User: The target is an HPt domain-containing protein from Vibrionales: MLDIDALNAYLDNDREIIFAVLSVYQEDHGNALEEIQELVQQQDWGKLHFIVHTLKGILASFGEETATAALERVEQNTSNKLAPQTDDLSVIYSEVKIINQQIDDVLSTY

The starting binder is this nanobody: QGQLVESGGGLVQPGGSLRLSCADAGDTFSNFFMAWYRQAPGKERELVARIFLQRFEIYADFVKGRFTISRDNAKSTLYLQMNSLKPEDTAMYYCARPVGVREPTPYWGQGTRVTVSA

Predicted structure:
Amino acid sequence: MLDIDALNAYLDNDREIIFAVLSVYQEDHGNALEEIQELVQQQDWGKLHFIVHTLKGILASFGEETATAALERVEQNTSNKLAPQTDDLSVIYSEVKIINQQIDDVLSTY
Amino acid sequence: QGQLVESGGGLVQPGGSLRLSCADAGDTFSNFFMAWYRQAPGKERELVARIFLQRFEIYADFVKGRFTISRDNAKSTLYLQMNSLKPEDTAMYYCARPVGVREPTPYWGQGTRVTVSA
Repeated sequence: MLDIDALNAYLDNDREIIFAVLSVYQEDHGNALEEIQELVQQQDWGKLHFIVHTLKGILASFGEETATAALERVEQNTSNKLAPQTDDLSVIYSEVKIINQQIDDVLSTY
Repeated sequence: QGQLVESGGGLVQPGGSLRLSCADAGDTFSNFFMAWYRQAPGKERELVARIFLQRFEIYADFVKGRFTISRDNAKSTLYLQMNSLKPEDTAMYYCARPVGVREPTPYWGQGTRVTVSA
């Protein structure tokens, strides 16, 4: 779950900057949950490694901790060519869905 | 990570131009924010420009269209093109990789000196 107030403060409460940053995330990573599910189904640990590494870095920059920690564990597994743990995937799917809804809600006020 | 190296500074006359470079701008997958800061003698560091996701540039008001931030992902290099330089632009210029919302202290380079004088 994002701390939207902390993110806004980090971006100087600048409405135009906040809109731009969240719009780019939605455009570039709004389908990340579906992409991760597909790569898990295909057992493509190489591509999964890259997508979870990228998403971890972005969410950590937003100050997110819960999905970030699960993404790190999946990143470690896939770097060793191992399957992700089911519990870690469940956290990612739940938290990324919440995060996407939070971002949609913020963008709907523009 | 501690490998941010700025270059391109020097002595230049008012109205001149310089192009600053910052090597090792980090991993392109994790490099959400990059910035240039400057610090004049006896003053605090101040933001000059930010770039988000290589797509959005944000400038301090004093820039007034004179500077351009950009990034070359293939070379992992951040740039600051500085035109129409003024004596008040004299400062040490630093490349910075901000950590994120919860960590206010960015990773800093060692800086490159820019001197603008007649």

Where does it sit?

Expert: Its loops cover a mostly helical surface, including target Tyr10, Val21, Ser61 and Phe62, with acidic Glu27, Asp28 and Glu65 nearby. All structures and binding outcomes here are computed, not measured. Numbering is sequential along each chain, not an antibody scheme.

User: Binder Phe32 lies against target Ile58, Ser61 and Phe62. True or false: the swap F32L weakens binding.

Expert: False; predicted binding barely shifts. Leucine keeps only target Phe62, but binder Leu53 picks up target Ile58, perhaps compensating. The start remains the parent, the design each step builds on until one beats it.

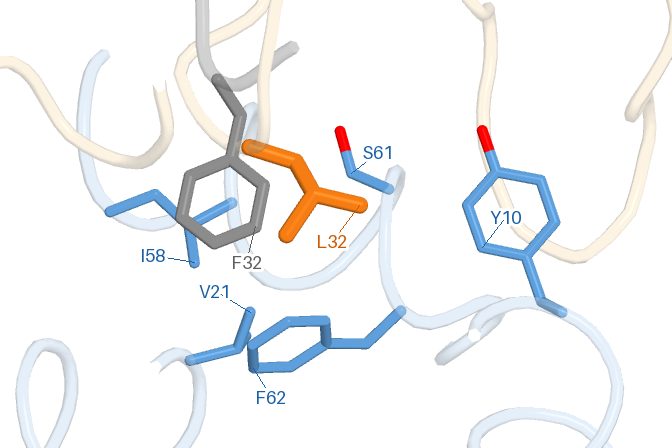
F32L near target Ile58, Ser61 and Phe62, with the old side chain gray, the new one orange and target residues blue. Each close-up shows one of several predicted models, with close polar atoms joined by dashes; the text goes by what most predictions agree on, which may be fewer bonds.

User: Binder Ser30 grazes target His53. Which way does S30N move binding?

Expert: Neither way, as modelled. Asparagine only skims target His53 and Gly57, probably too lightly to matter.

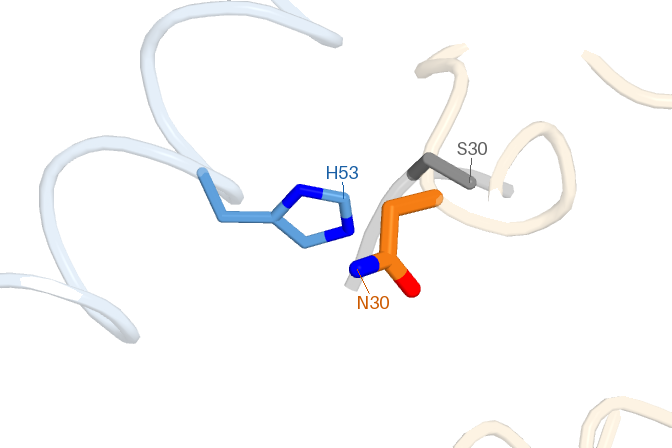
S30N beside target His53.

User: Binder Arg50 grazes target Tyr10, Phe52 meets target Val21, and Arg55 touches target Val24 and salt-bridges Glu27 and Asp28. Binder Val101 nestles among target Ala6, Leu7, Tyr10 and Phe62. Does R50M/F52M/R55Y/V101L weaken or strengthen the association?

Expert: It is predicted to weaken it, and no reliable placement emerges. Losing the salt bridges may contribute, but no swap is isolated.

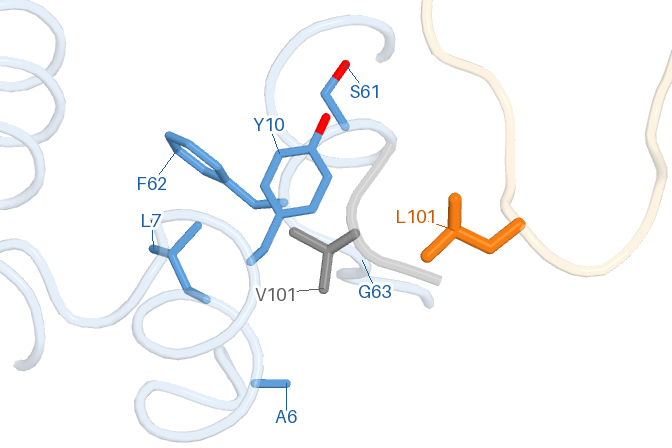
V101L laid onto the parent's pose, among target Ala6, Leu7, Tyr10 and Phe62.

User: Binder Arg50 grazes target Tyr10; Arg102 hydrogen-bonds to target Gly63 and salt-bridges Glu65. Tell me plainly whether R50N/R102H helps or harms.

Expert: Neither, in the prediction. Asn50 has no steady partner, while His102 touches target Gly63 and hydrogen-bonds to Asp3, possibly offsetting the lost bridge.

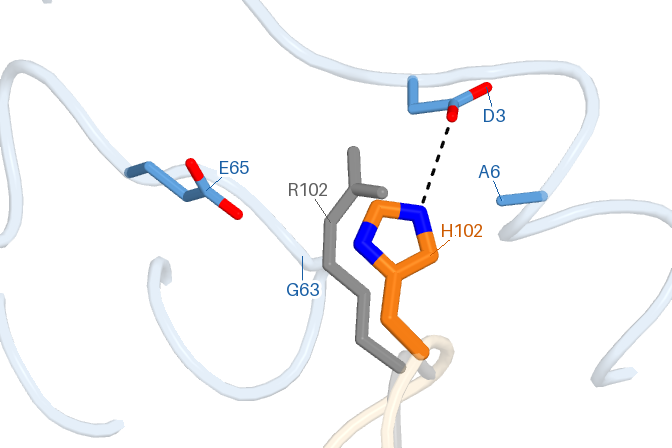
R102H near target Asp3, Gly63 and Glu65.

User: Binder Ser30 and Arg50 skim target His53 and Tyr10, respectively. True or false: S30Q/R50F weakens binding.

Expert: False; computed binding is about level. The pose is uncertain, though, so contacts offer no explanation.

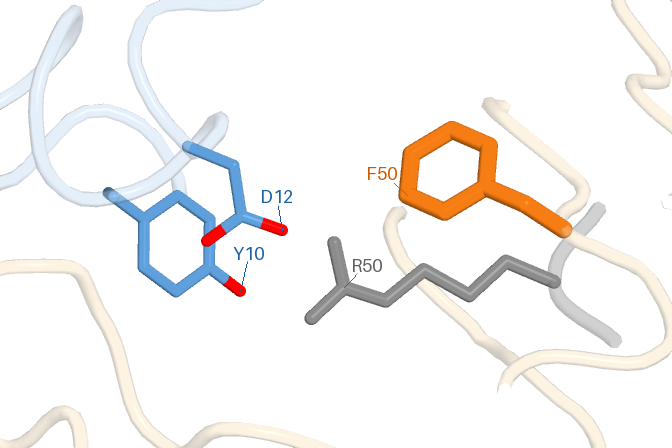
R50F near target Tyr10 and Asp12.

User: Binder Phe29 rests on target Phe50, His53 and Thr54; Val101 fills its pocket and bonds backbone to backbone with target Ser61. Which direction does binding take with F29R/V101I?

Expert: No clear change is predicted. Arg29 loses target Thr54 and Ile101 keeps valine's contacts, suggesting the pocket accepts a slightly larger branched residue.

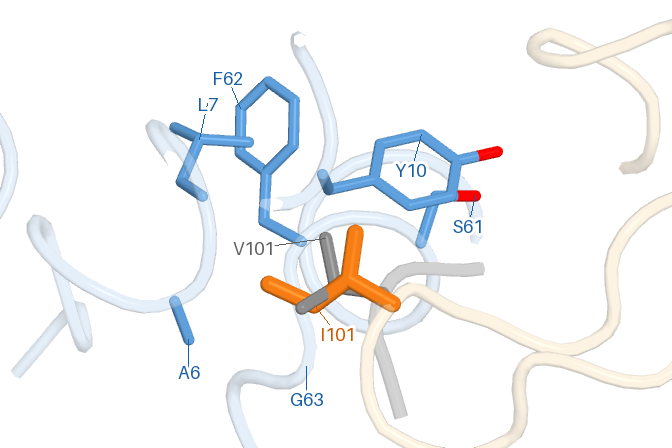
V101I among target Ala6, Leu7, Tyr10 and Phe62.

User: Binder Gly100 brushes target Tyr10 and Ser61. Does G100D weaken or strengthen the association?

Expert: It greatly strengthens predicted binding and becomes the parent. Aspartate lies against target Ser61 and Gly63, while binder Phe32 gains a backbone hydrogen bond to target Ser61. Replacing flexible glycine may steady the loop as well as add contact.

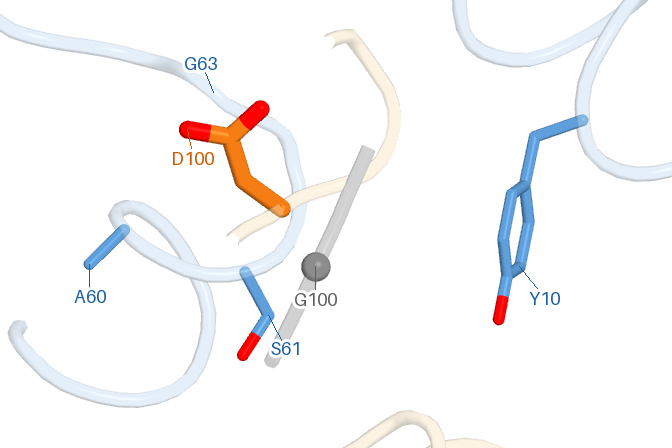
G100D near target Ser61 and Gly63.

User: Binder Arg102 touches target Ala6 and Gly63 and pairs with Glu65. Does R102K help or harm?

Expert: It harms modelled binding. Lysine keeps the bond to target Gly63 and reaches Asp3, but loses the Glu65 salt bridge. Positive charge alone seems insufficient.

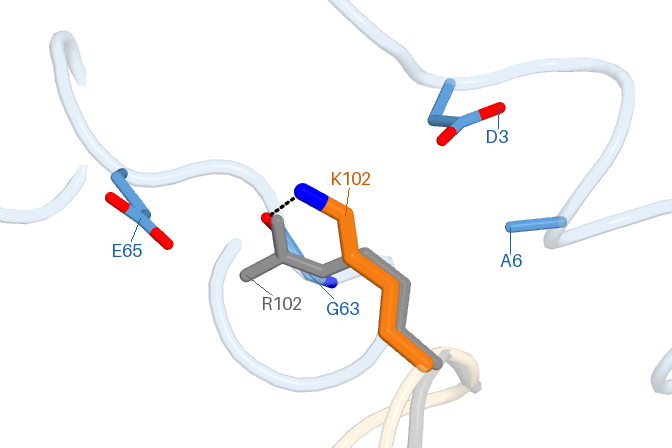
R102K near target Asp3, Gly63 and Glu65.

User: Binder Ser30 now skims target Gly57, Ile58 and Ser61; Val99 has no steady contact. True or false: S30N/V99A weakens binding.

Expert: True, it is predicted to be far weaker, with no dependable pose. Val99 might support its loop's shape, but contacts don't explain the drop.

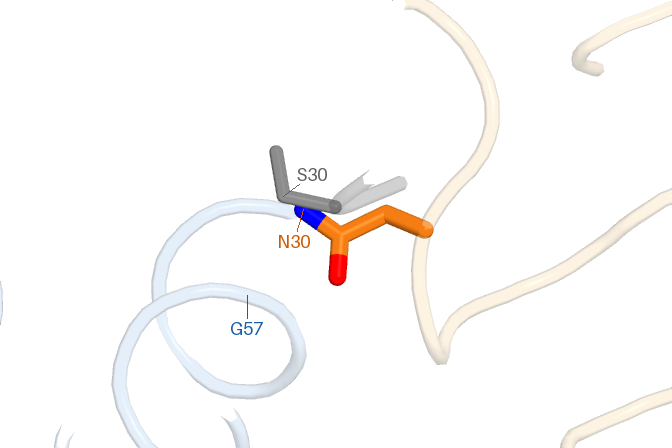
S30N beside target Gly57.

User: Binder Thr28 grazes target His53, Leu53 and Phe56 cover the patch around target Val21, and Val101 occupies its pocket. Which way does T28H/L53F/F56V/V101L move binding?

Expert: Downward, by prediction. His28 has no steady partner, Phe53 loses target Phe62, Val56 retains only target Ala20, and Leu101 loses target Ala6. A poorer hydrophobic fit overall is plausible.

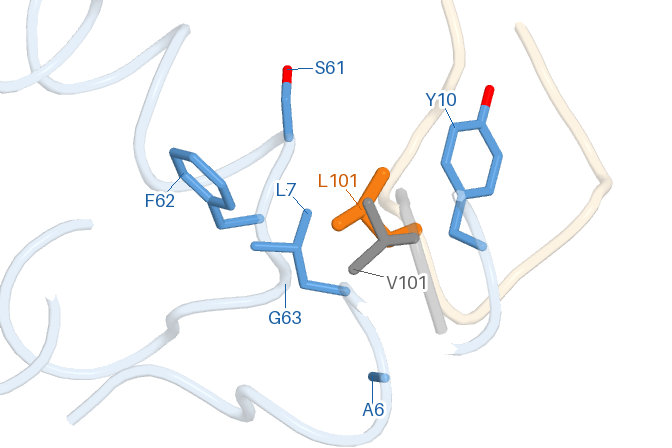
V101L among target Ala6, Leu7, Tyr10 and Phe62.

User: Binder Pro98 leans on target Tyr10, and Val99 lacks a partner. Does P98L/V99A weaken or strengthen the association?

Expert: It weakens it in the model. Leu98 keeps target Tyr10 and Ala99 gains a backbone bond to target Ser61. However, binder Phe32 loses its own bond there and Asp100 loses its packing, suggesting an unfavorable loop shift.

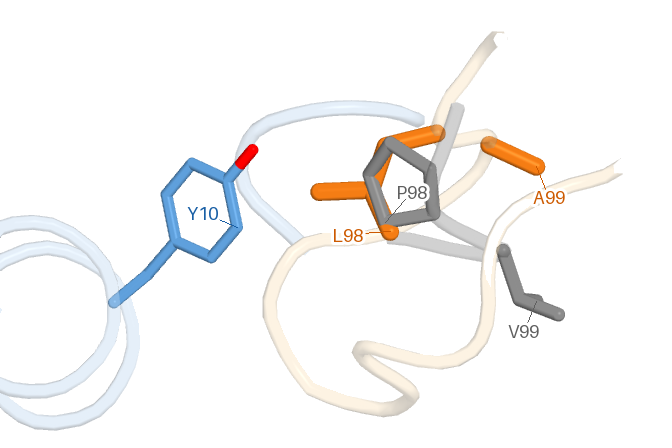
P98L/V99A beside target Tyr10.

User: Binder Ser30 skims the area around target Gly57; Phe56 covers target Ile17, Ala20 and Val21. Plainly, does S30N/F56I help or harm?

Expert: It helps predicted binding, and both swaps join the parent. Asn30 settles on target Gly57, Ile56 trades target Ile17 for Val24, and binder Arg50 bonds to target Tyr10's backbone. Isoleucine may suit this helix face, though the credit can't be divided.

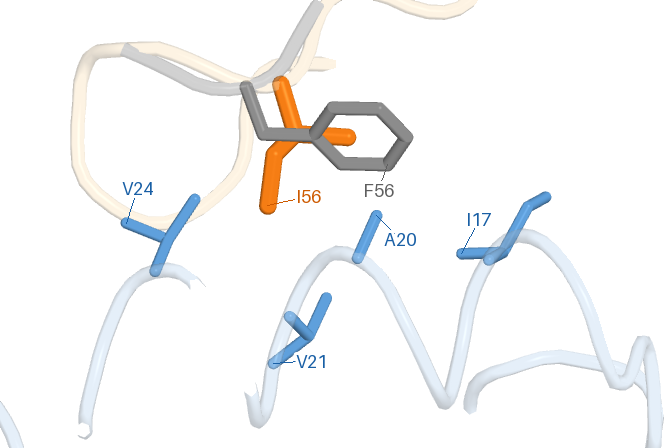
F56I near target Ile17, Ala20, Val21 and Val24.

User: Binder Asn30 and Ile56 hold those contacts, while Phe33 and Val101 share target Leu7, Tyr10 and Phe62. True or false: N30Q/F33A/I56M/V101H weakens binding.

Expert: True; computed binding falls sharply, with no trustworthy placement. Polar histidine in a hydrophobic pocket is one suspect among several.

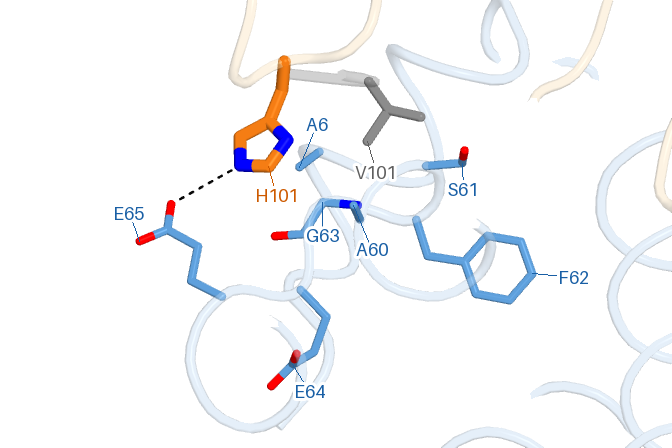
V101H near target Ala6, Ser61 and Phe62.

User: Binder Phe33 touches target Leu7, Tyr10, Ser61 and Phe62; Phe52 touches target Leu11, Ile17 and Val21. Which direction does binding take with F33E/F52L?

Expert: Upward, as predicted, making this the parent. Glu33 hydrogen-bonds to target Tyr10, Leu52 keeps target Val21, and binder Asn30 bonds to target Ser61. The new polar bonds may outweigh the lost aromatic packing.

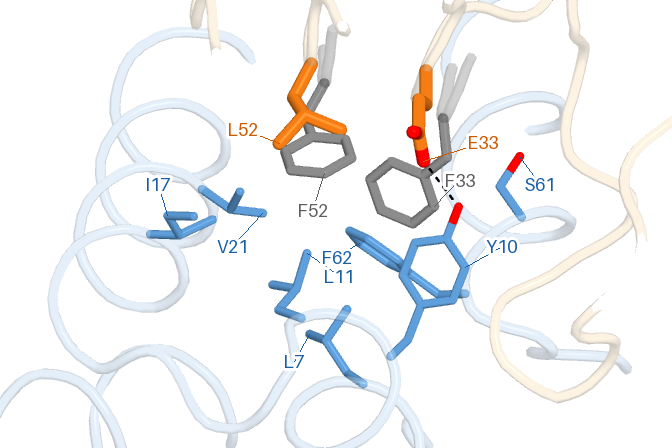
F33E/F52L near target Tyr10, Leu11 and Val21.

User: Binder Asn31 now rests on target Thr54 and Ile58. Does N31S weaken or strengthen the association?

Expert: Neither, as computed, so the parent stays. Serine merely brushes target Gly57 and Ser61. Binder Phe32 replaces Asn30 in bonding to target Ser61, perhaps an even trade.

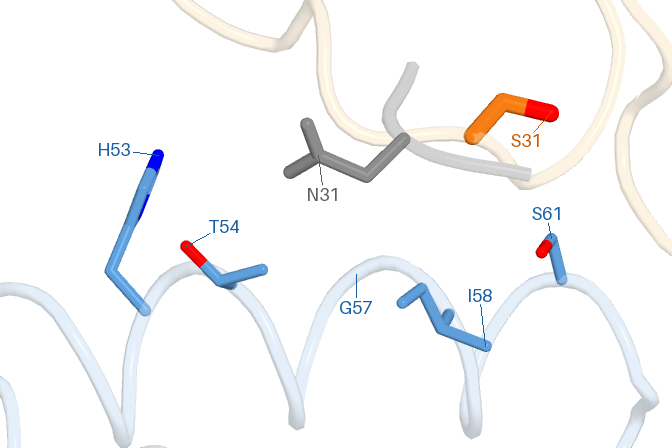
N31S near target Thr54, Gly57, Ile58 and Ser61.

User: Binder Leu52 presses against target Val21. Does L52T help or harm?

Expert: It severely harms predicted binding and leaves the pose unresolved. Threonine is shorter and more polar than leucine or phenylalanine, so this position probably needs hydrophobic bulk.

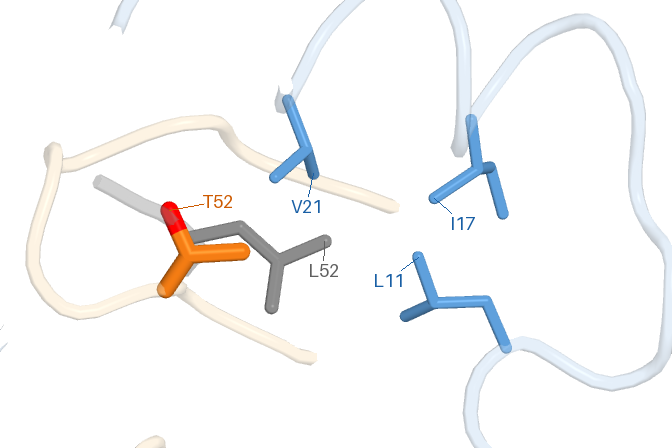
L52T near target Leu11, Ile17 and Val21.

User: Binder Asn31 meets target Thr54 and Ile58, Phe32 meets target Tyr10, Ser61 and Phe62, Pro98 grazes target Tyr10, and Pro106 has no steady contact. True or false: N31S/F32L/P98L/P106F weakens binding.

Expert: False, it is modelled as stronger and becomes the parent. Ser31 makes only light contact, while Leu32 touches target Tyr10, Val21 and Phe62 and bonds to Ser61 through its backbone. Binder Leu98, Pro104 and Phe106 gather around target Tyr10. Enclosing that ring may explain the gain, though no single swap can claim it.

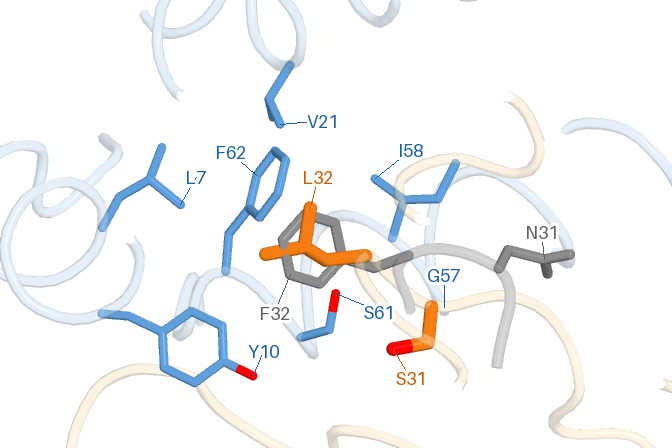
N31S/F32L near target Tyr10, Val21, Ser61 and Phe62.

User: Binder Leu32 and Phe106 flank target Tyr10, binder Ile58 meets target Ile17, and Arg102 pairs with target Glu65. Which way does L32F/I58N/R102K/F106D move binding?

Expert: Downward, in the prediction. Phe32 adds target Leu7 and Leu11, but Asn58 scarcely reaches target Ile17, Lys102 lacks the salt bridge, and Asp106 leaves target Tyr10. The losses likely dominate.

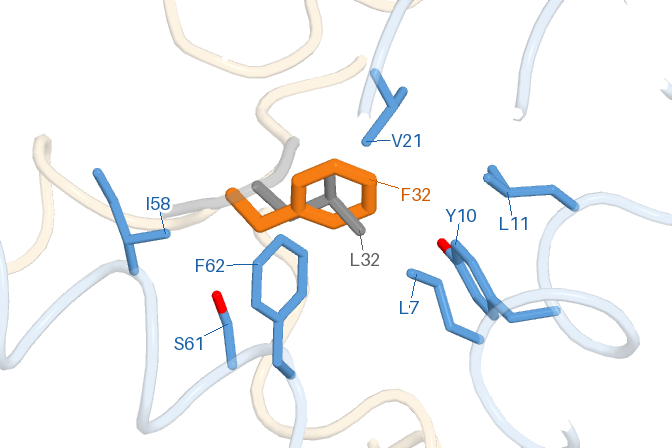
L32F near target Leu7, Tyr10, Leu11 and Val21.

User: Binder Ile58 meets target Ile17; Val99 brushes target Ala60 and Ser61. Does I58L/V99S weaken or strengthen the association?

Expert: It is expected to do neither, so the parent stays. Both residues keep their contacts, probably because leucine remains hydrophobic and position 99 is peripheral.

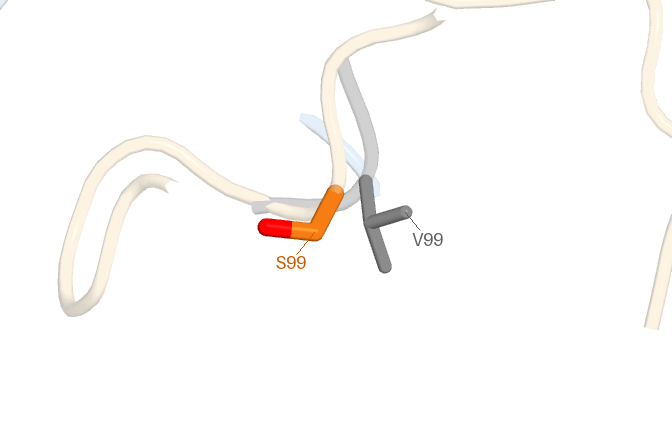
V99S, with no target residue close enough to draw.

User: Which design is best overall?

Expert: The one from the N31S/F32L/P98L/P106F step, which also carries G100D, S30N/F56I and F33E/F52L. It is predicted to bind far better than the start, with a confidently modelled interface.

Its sequence is: QGQLVESGGGLVQPGGSLRLSCADAGDTFNSLEMAWYRQAPGKERELVARILLQRIEIYADFVKGRFTISRDNAKSTLYLQMNSLKPEDTAMYYCARLVDVREPTFYWGQGTRVTVSA

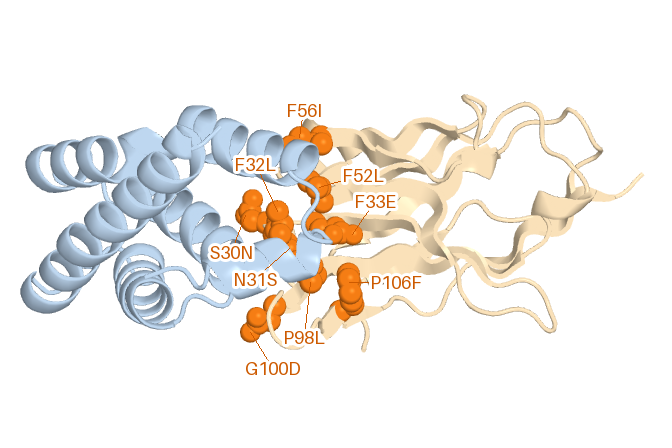
The final complex, with the target pale blue, the binder pale orange and side chains changed from the start as orange spheres.

User: What does this target want from a binder?

Expert: The predictions favor surrounding target Tyr10 with hydrophobic binder residues (Leu32, Leu98, Val101, Pro104 and Phe106), plus a hydrogen bond from Glu33. They also favor aliphatic side chains at binder 52, 53, 56 and 58 along the target helix from Ile17 to Tyr25.

Binder Arg55 pairs with target Glu27 and Asp28, Arg102 pairs with target Glu65, and the backbones of binder 32 and 101 bond to target Ser61. Aspartate is strongly favored over glycine at binder 100, although its direct packing fades in the final design.

On the binder, the predictions argue most clearly against a small polar residue at 52 and lysine at 102. Alanine at 99 and leucine or histidine at 101 also merit caution, though they appear only alongside other swaps.